Interviewer: The target is a transcriptional regulator from Bacilli, possibly a single domain of it: MQGDGTLKKRYDYLDNEEQVLEKKVQEMQARLDFLRFKKWYYKTSVEAGTEAIHFTPGTNFVDPTTHDQYKEKLRETSDIHDLIDL

The starting minibinder is: MSMKEVAEKLVEKLKLELEAILGDDSLSGEEIVKKSKKVKKEFMKELKKDLKKVAGEDSEEEEKEMEDIIENFEFMLKMIMDKIADEVLFN

Here is the predicted structure of the unmutated complex.
Amino acid sequence: MQGDGTLKKRYDYLDNEEQVLEKKVQEMQARLDFLRFKKWYYKTSVEAGTEAIHFTPGTNFVDPTTHDQYKEKLRETSDIHDLIDL
Amino acid sequence: MSMKEVAEKLVEKLKLELEAILGDDSLSGEEIVKKSKKVKKEFMKELKKDLKKVAGEDSEEEEKEMEDIIENFEFMLKMIMDKIADEVLFN
Repeated sequence: MQGDGTLKKRYDYLDNEEQVLEKKVQEMQARLDFLRFKKWYYKTSVEAGTEAIHFTPGTNFVDPTTHDQYKEKLRETSDIHDLIDL
Repeated sequence: MSMKEVAEKLVEKLKLELEAILGDDSLSGEEIVKKSKKVKKEFMKELKKDLKKVAGEDSEEEEKEMEDIIENFEFMLKMIMDKIADEVLFN
């Protein structure tokens, strides 16, 4: 009754559901990545006693290289919680 | 113009626009947050467009450099927006 066309439609439905779910996982990971960066940002600020370590000199604007600094430390770290936890 | 120079030029524009919003005493806190988020969105759109024009189309190294710059600015701007929202809530 439902031949090869029905089987492929069932597969295609699951393939689409996989793509949707994978996108949601990627979105959650991005939210976690930003939260971890924020933890590092404020942890280092607390340790230094000032947020100004993350500012472009002479401003109160976050320096665009701040995230590069985090990524460099992240590459050197085997346990991310050593980097981001107080 | 290099990718670094493109980004630096756009950052100066961004700073001026955000300073104008934050210094406008006629704006409510809600208006400040809303306008600042719009500036962020427009900055990221211009950054991606202008970096793409300068990056070599056939260079994987320049493509990766462009992606890193964009990611760094996304994180920087998320921090700035969070700080603006916190300032509005405090005051």

Designer: All structures and outcomes here are computed predictions of the interface, not measurements.

Interviewer: Binder K15 touches target F61, and binder M79 sits among target F34, F37, K38, Y41 and Y42. What would you expect from K15I/M79F?

Designer: Roughly unchanged predicted binding, so the parent sequence stays. I15 adds target T56 and P64, and F79 trades Y42 for V62, but the salt bridges to target K38 and K71 disappear. Gains and losses may cancel.

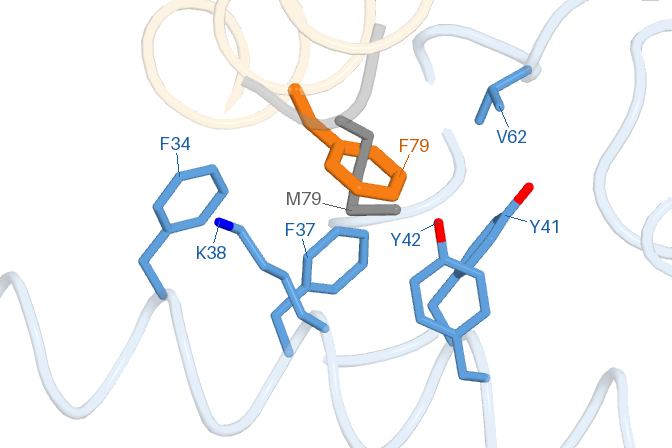
M79F beside target F34, F37, Y41 and V62, with the old side chain gray, the new one orange and target residues blue. Dashes in these pictures mark polar contacts in a single prediction; the text goes by what most predictions agree on, which may be fewer bonds.

Interviewer: Binder E71 and D82 form those bridges, to K71 and K38 respectively. Does E71N/D82P weaken the interaction?

Designer: Yes, the prediction weakens and offers no reliable binding arrangement. Both charges go, and proline probably disrupts the binder's third helix.

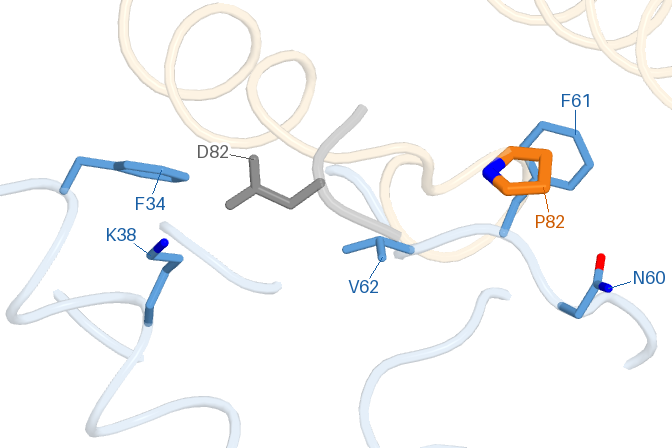
D82P overlaid on the parent's pose, near target F34 and K38.

Interviewer: Binder F75 contacts target D33, F34, F37 and H67, while M76 touches target V62 and P64. Would F75V/M76K be a step backward?

Designer: Yes, modelled binding worsens, and the binder's placement is uncertain. Shrinking the ring or putting a charge against nonpolar residues could each be responsible.

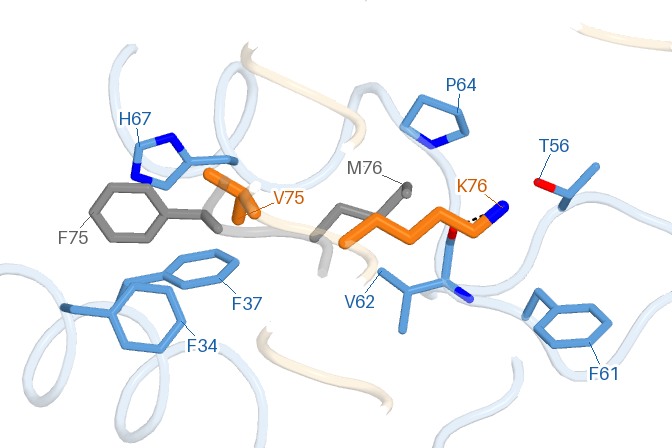
F75V/M76K near target F34, F37, V62 and P64.

Interviewer: With binder K15 on target F61 and F75 against that aromatic patch, is K15E/F75L beneficial?

Designer: No, it is computed to be inconsequential. E15 still touches F61, while L75 keeps only F34 and H67. Charge at 15 seems to matter little, and leucine may cover enough of the patch.

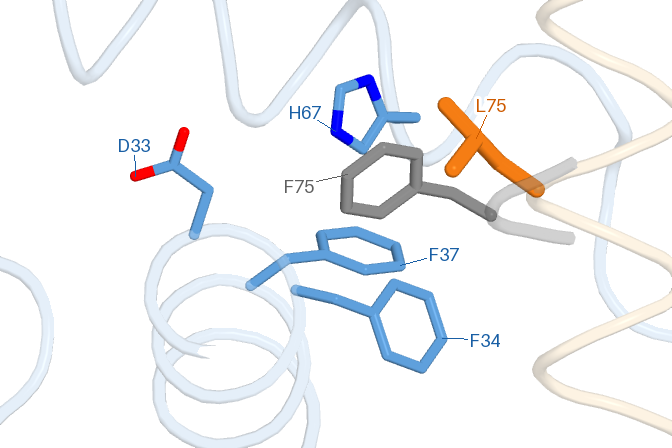
F75L near target D33, F34, F37 and H67.

Interviewer: Binder E19 rests on target F61, and N72 hydrogen-bonds to target H67 and D68. What does E19K/N72F do?

Designer: It weakens predicted binding, leaving no trustworthy pose. Phenylalanine cannot make those hydrogen bonds, though the charge reversal may also contribute.

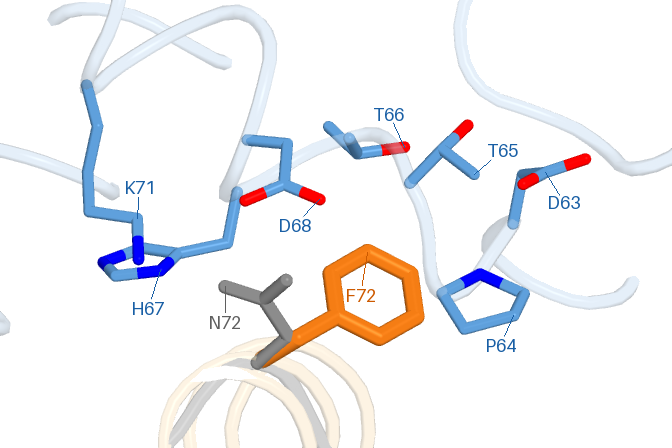
N72F overlaid on the parent's pose, near target H67 and D68.

Interviewer: Binder L18 only grazes target F61, and F75 lies against target F34 and F37. What would you expect from L18A/F75E?

Designer: Weaker binding, likely, and the model cannot place the binder with confidence. A carboxylate probably suits those rings poorly, and alanine might loosen the binder's own packing.

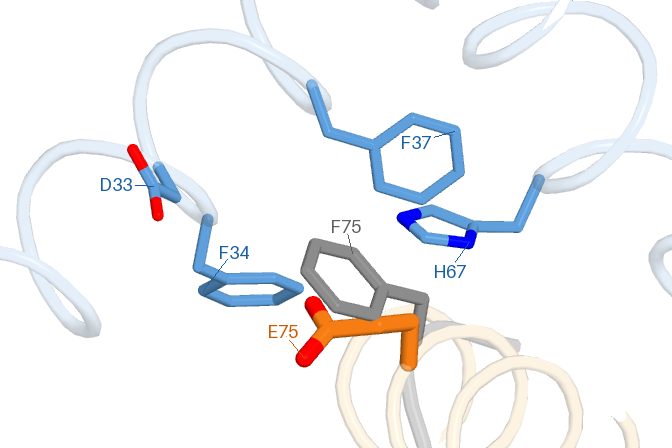
F75E near target D33, F34, F37 and H67.

Interviewer: Binder K78 touches target F34, beside M79 in its largely aromatic pocket. Does K78R/M79Y weaken the interaction?

Designer: Yes, in the prediction, which yields no dependable pose. Phenylalanine was tolerated at 79, so the extra hydroxyl or the arginine may be the difficulty.

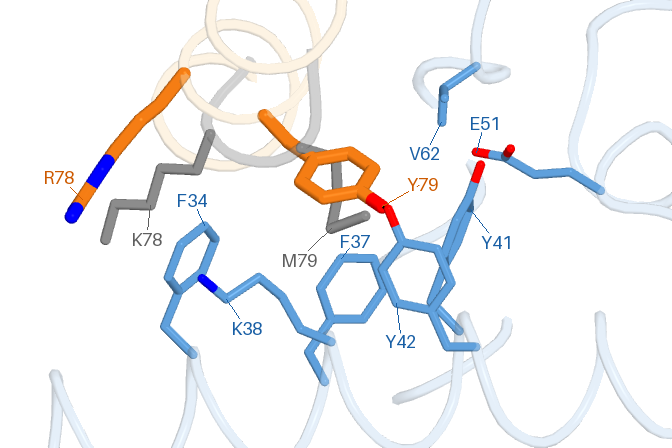
K78R/M79Y near target F34, F37, K38 and Y41.

Interviewer: Binder E71 touches target H67 and pairs with target K71. Would E71A be a step backward?

Designer: No, the prediction stands still. Alanine makes no lasting contact, and binder F75 loses target F37, yet the salt bridge appears dispensable. The parent sequence is still the starting one.

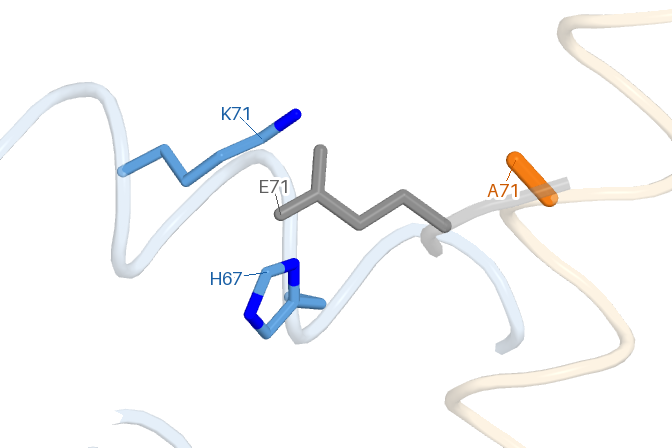
E71A near target H67 and K71.

Interviewer: Binder F75 meets target D33, F34, F37 and H67. Can F75Y be regarded as beneficial?

Designer: Yes, it is predicted to help, and it enters the parent sequence. Y75 keeps F34, F37 and H67 but drops D33. The ring presumably preserves aromatic packing, but the contacts don't explain the gain.

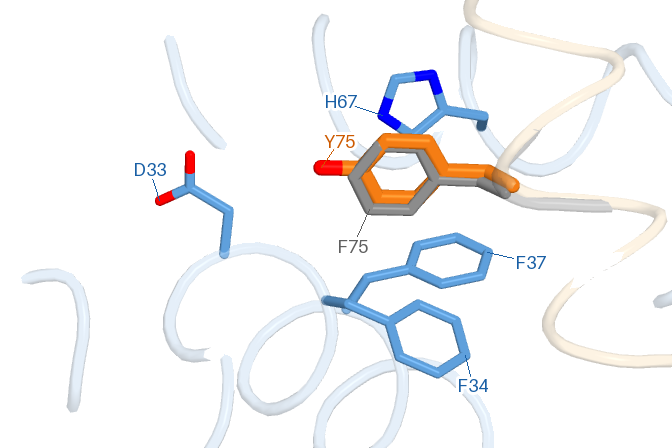
F75Y near target D33, F34, F37 and H67.

Interviewer: Binder K15 still touches target F61. What does K15M do?

Designer: Nothing notable; modelled binding holds steady, and lysine stays. M15 also reaches target T56, which apparently isn't enough.

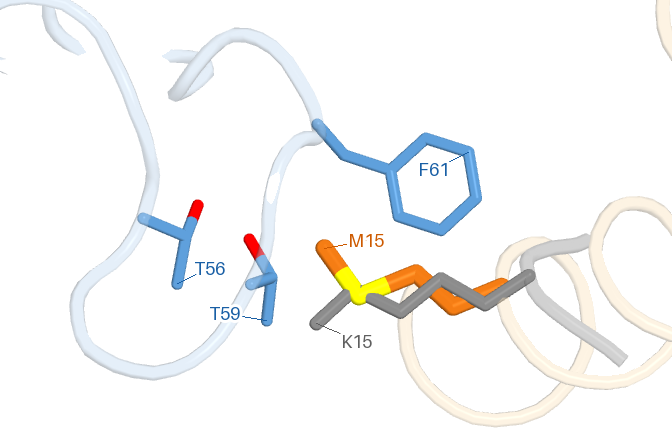
K15M near target T56, T59 and F61.

Interviewer: What about K15F/D82E, changing that lysine and the binder aspartate that contacts target F34 and K38?

Designer: Expect stronger binding, probably; both mutations carry forward. F15 contacts target T56 and F61, and E82 retains F34 and the K38 bridge. Binder L22 now meets F61, and N72 hydrogen-bonds to target K71. Ring packing or glutamate's longer reach could explain the gain.

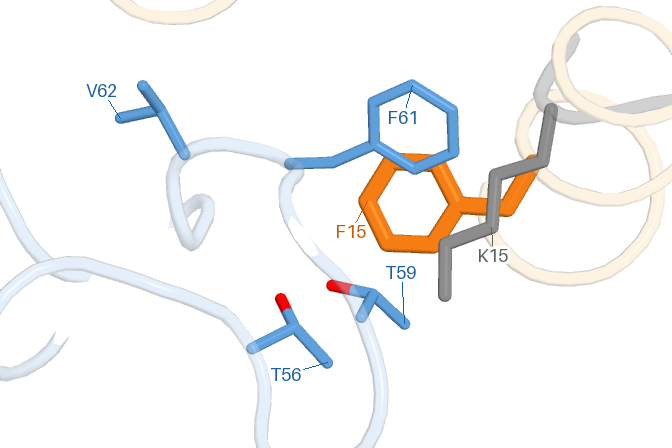
K15F near target T56, F61 and V62.

Interviewer: Binder E57, in a loop, has no stable target contact, and K83 pairs with target E51. Does E57D/K83R weaken the interaction?

Designer: No, the predicted interaction is essentially unaffected, so neither is kept. D57 stays uninvolved. R83 holds the bridge, touches target F55 and hydrogen-bonds to target N60's backbone. Either positive side chain seems to serve.

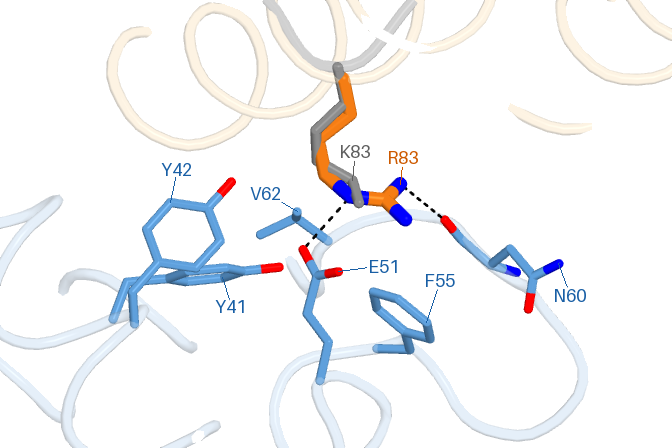
K83R near target E51, F55 and N60.

Interviewer: Binder E42 sits away from the interface, while I80 lies against target F61 and V62. Would E42D/I80N be a step backward?

Designer: No, a predicted step forward, and this becomes the parent sequence. N80 keeps both contacts and hydrogen-bonds to V62's backbone, while D42 remains out of contact. Binder V11 gains target P64, and K83 gains F55. Satisfying a loop's backbone group is a plausible reason, though the mutations aren't separated.

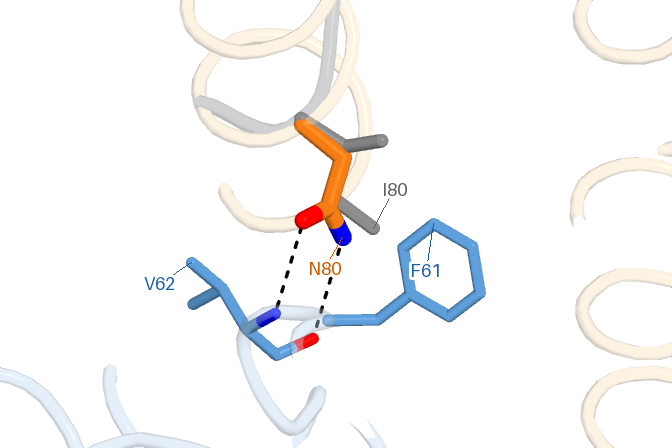
I80N near target F61 and V62.

Interviewer: Binder M76 now touches target D63 and P64, and M79 fills its pocket, reaching V62 too. Is M76H/M79L beneficial?

Designer: No, it is predicted to be highly detrimental. H76 adds a hydrogen bond to V62's backbone, but L79 loses target F34 and Y42. Branched leucine may fill the pocket less well, or histidine may be costly to bury.

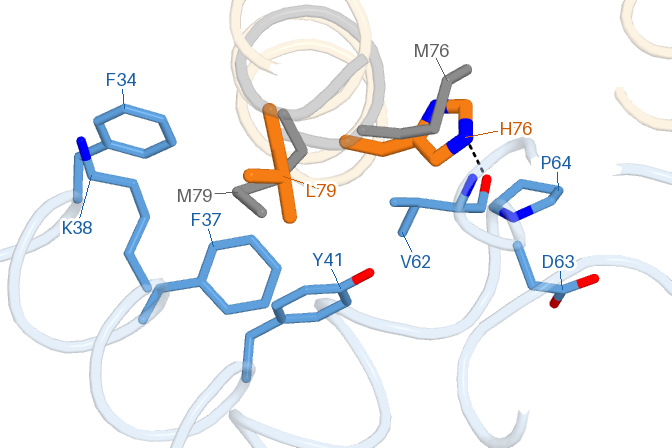
M76H/M79L near target F37, Y41, V62 and P64.

Interviewer: Binder N80 bonds to target V62's backbone, and E82 pairs with target K38. What does N80D/E82M do?

Designer: It sharply weakens computed binding. D80 retains a backbone hydrogen bond, while M82 touches K38 and Y42 without a salt bridge. Binder K83 loses target F55 and V62. Losing the bridge or placing a charge beside F61 could be costly.

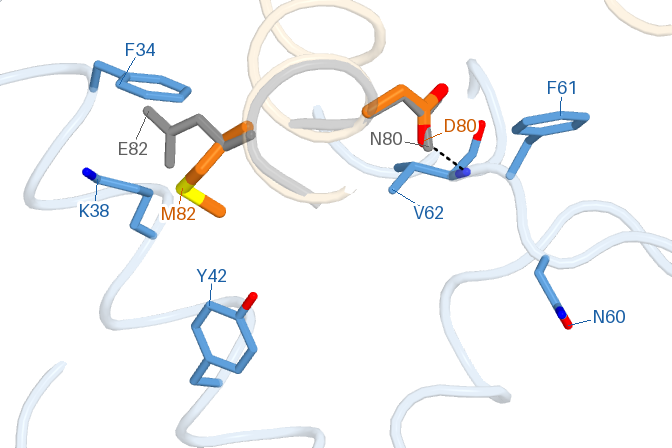
N80D/E82M near target K38, Y42, F61 and V62.

Interviewer: Binder N72 hydrogen-bonds to target H67, D68 and K71, and F73 touches target P64. What would you expect from N72Y/F73Y?

Designer: Much weaker binding, likely. Y73 keeps P64, but Y72 lies against P64, T65 and D68 without those bonds, and binder E71 loses its contacts. As with phenylalanine, a ring at 72 may suit this polar spot poorly.

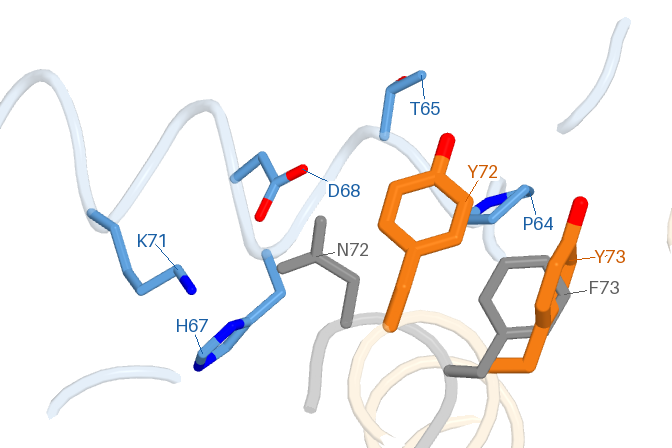
N72Y/F73Y near target P64, T65, H67 and D68.

Interviewer: Starting from those same contacts, does N72K/F73N weaken the interaction?

Designer: No, the modelled interaction tightens, and both join the parent sequence. K72 lies along target P64 and H67 and forms a salt bridge with D68, while N73 still touches P64. Charge pairing may outweigh the lost hydrogen bonds, though N73 could contribute.

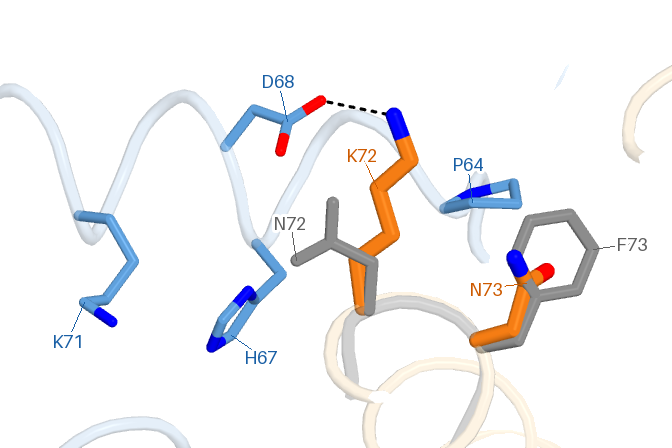
N72K/F73N near target P64, H67 and D68.

Interviewer: Binder V11 touches target P64, and Y75 contacts target F34, F37 and H67. Would V11I/Y75M be a step backward?

Designer: Yes, predicted binding worsens. Both keep their partners, but binder K72 loses H67 and N73 loses P64. Methionine may fit less snugly than tyrosine, or isoleucine may nudge its neighbours.

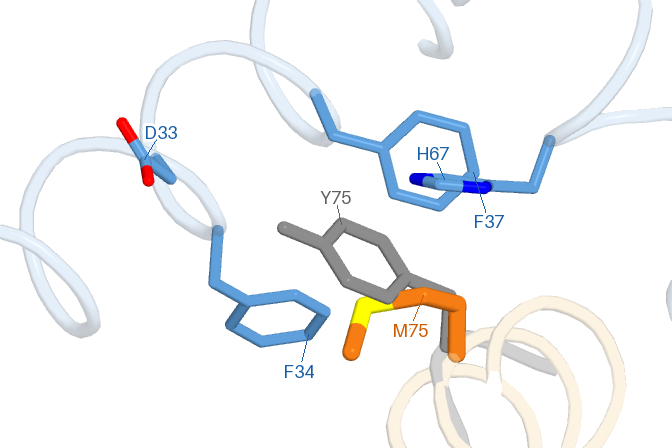
Y75M near target F34, F37 and H67.

Interviewer: Binder N80 holds target V62's backbone, and K83 contacts target E51, F55 and V62. Is N80F/K83L beneficial?

Designer: No, predicted binding falls steeply, with no credible pose. These side chains can supply neither the hydrogen bond nor the salt bridge, which probably matters.

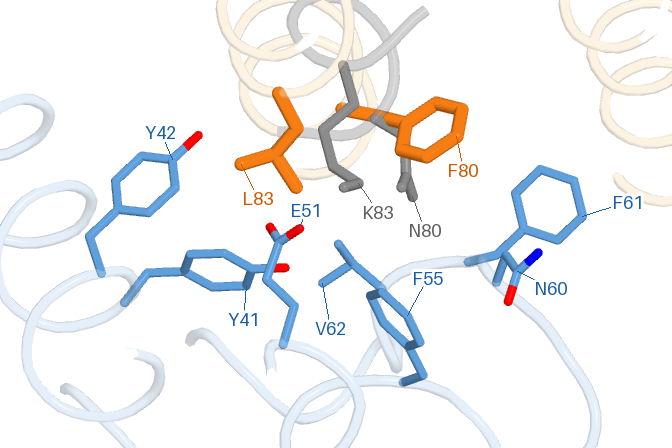
N80F/K83L near target E51, F55, F61 and V62.

Interviewer: Which design comes out best overall?

Designer: The one carrying K15F/E42D/N72K/F73N/F75Y/I80N/D82E, with a confidently modelled interface and far better predicted binding than the start: MSMKEVAEKLVEKLFLELEAILGDDSLSGEEIVKKSKKVKKDFMKELKKDLKKVAGEDSEEEEKEMEDIIEKNEYMLKMNMEKIADEVLFN

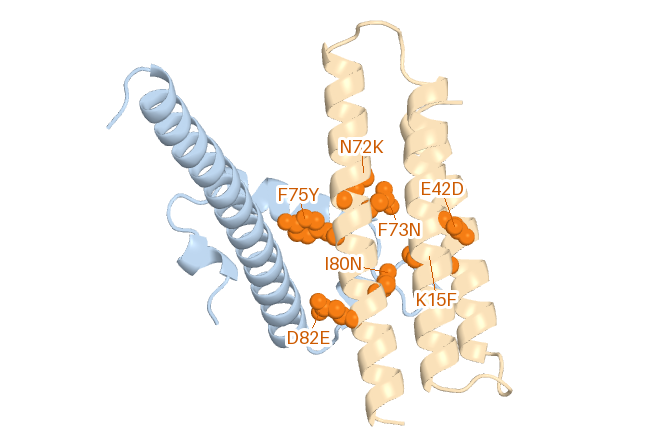
The final complex, with the target pale blue, the binder pale orange and side chains differing from the start as orange spheres.

Interviewer: What does this target want from a binder?

Designer: The predictions favor a third helix with tyrosine at 75 against target F34, F37 and H67, methionine at 79 in the aromatic pocket, and methionine at 76 near target P64. On the first helix, they favor F15 alongside L18 and L22 over target F61.

Around that packing, they favor specific polar partners: binder N80 for target V62's backbone, K72 for D68, E82 for K38, and lysine or arginine at 83 for E51. The bridge from binder E71 appears optional.

They disfavor rings at 72, small or acidic residues at 75, proline within the helix, and nonpolar replacements for the charges at 82 and 83. Most of these preferences come from paired mutations, so individual contributions remain inferences.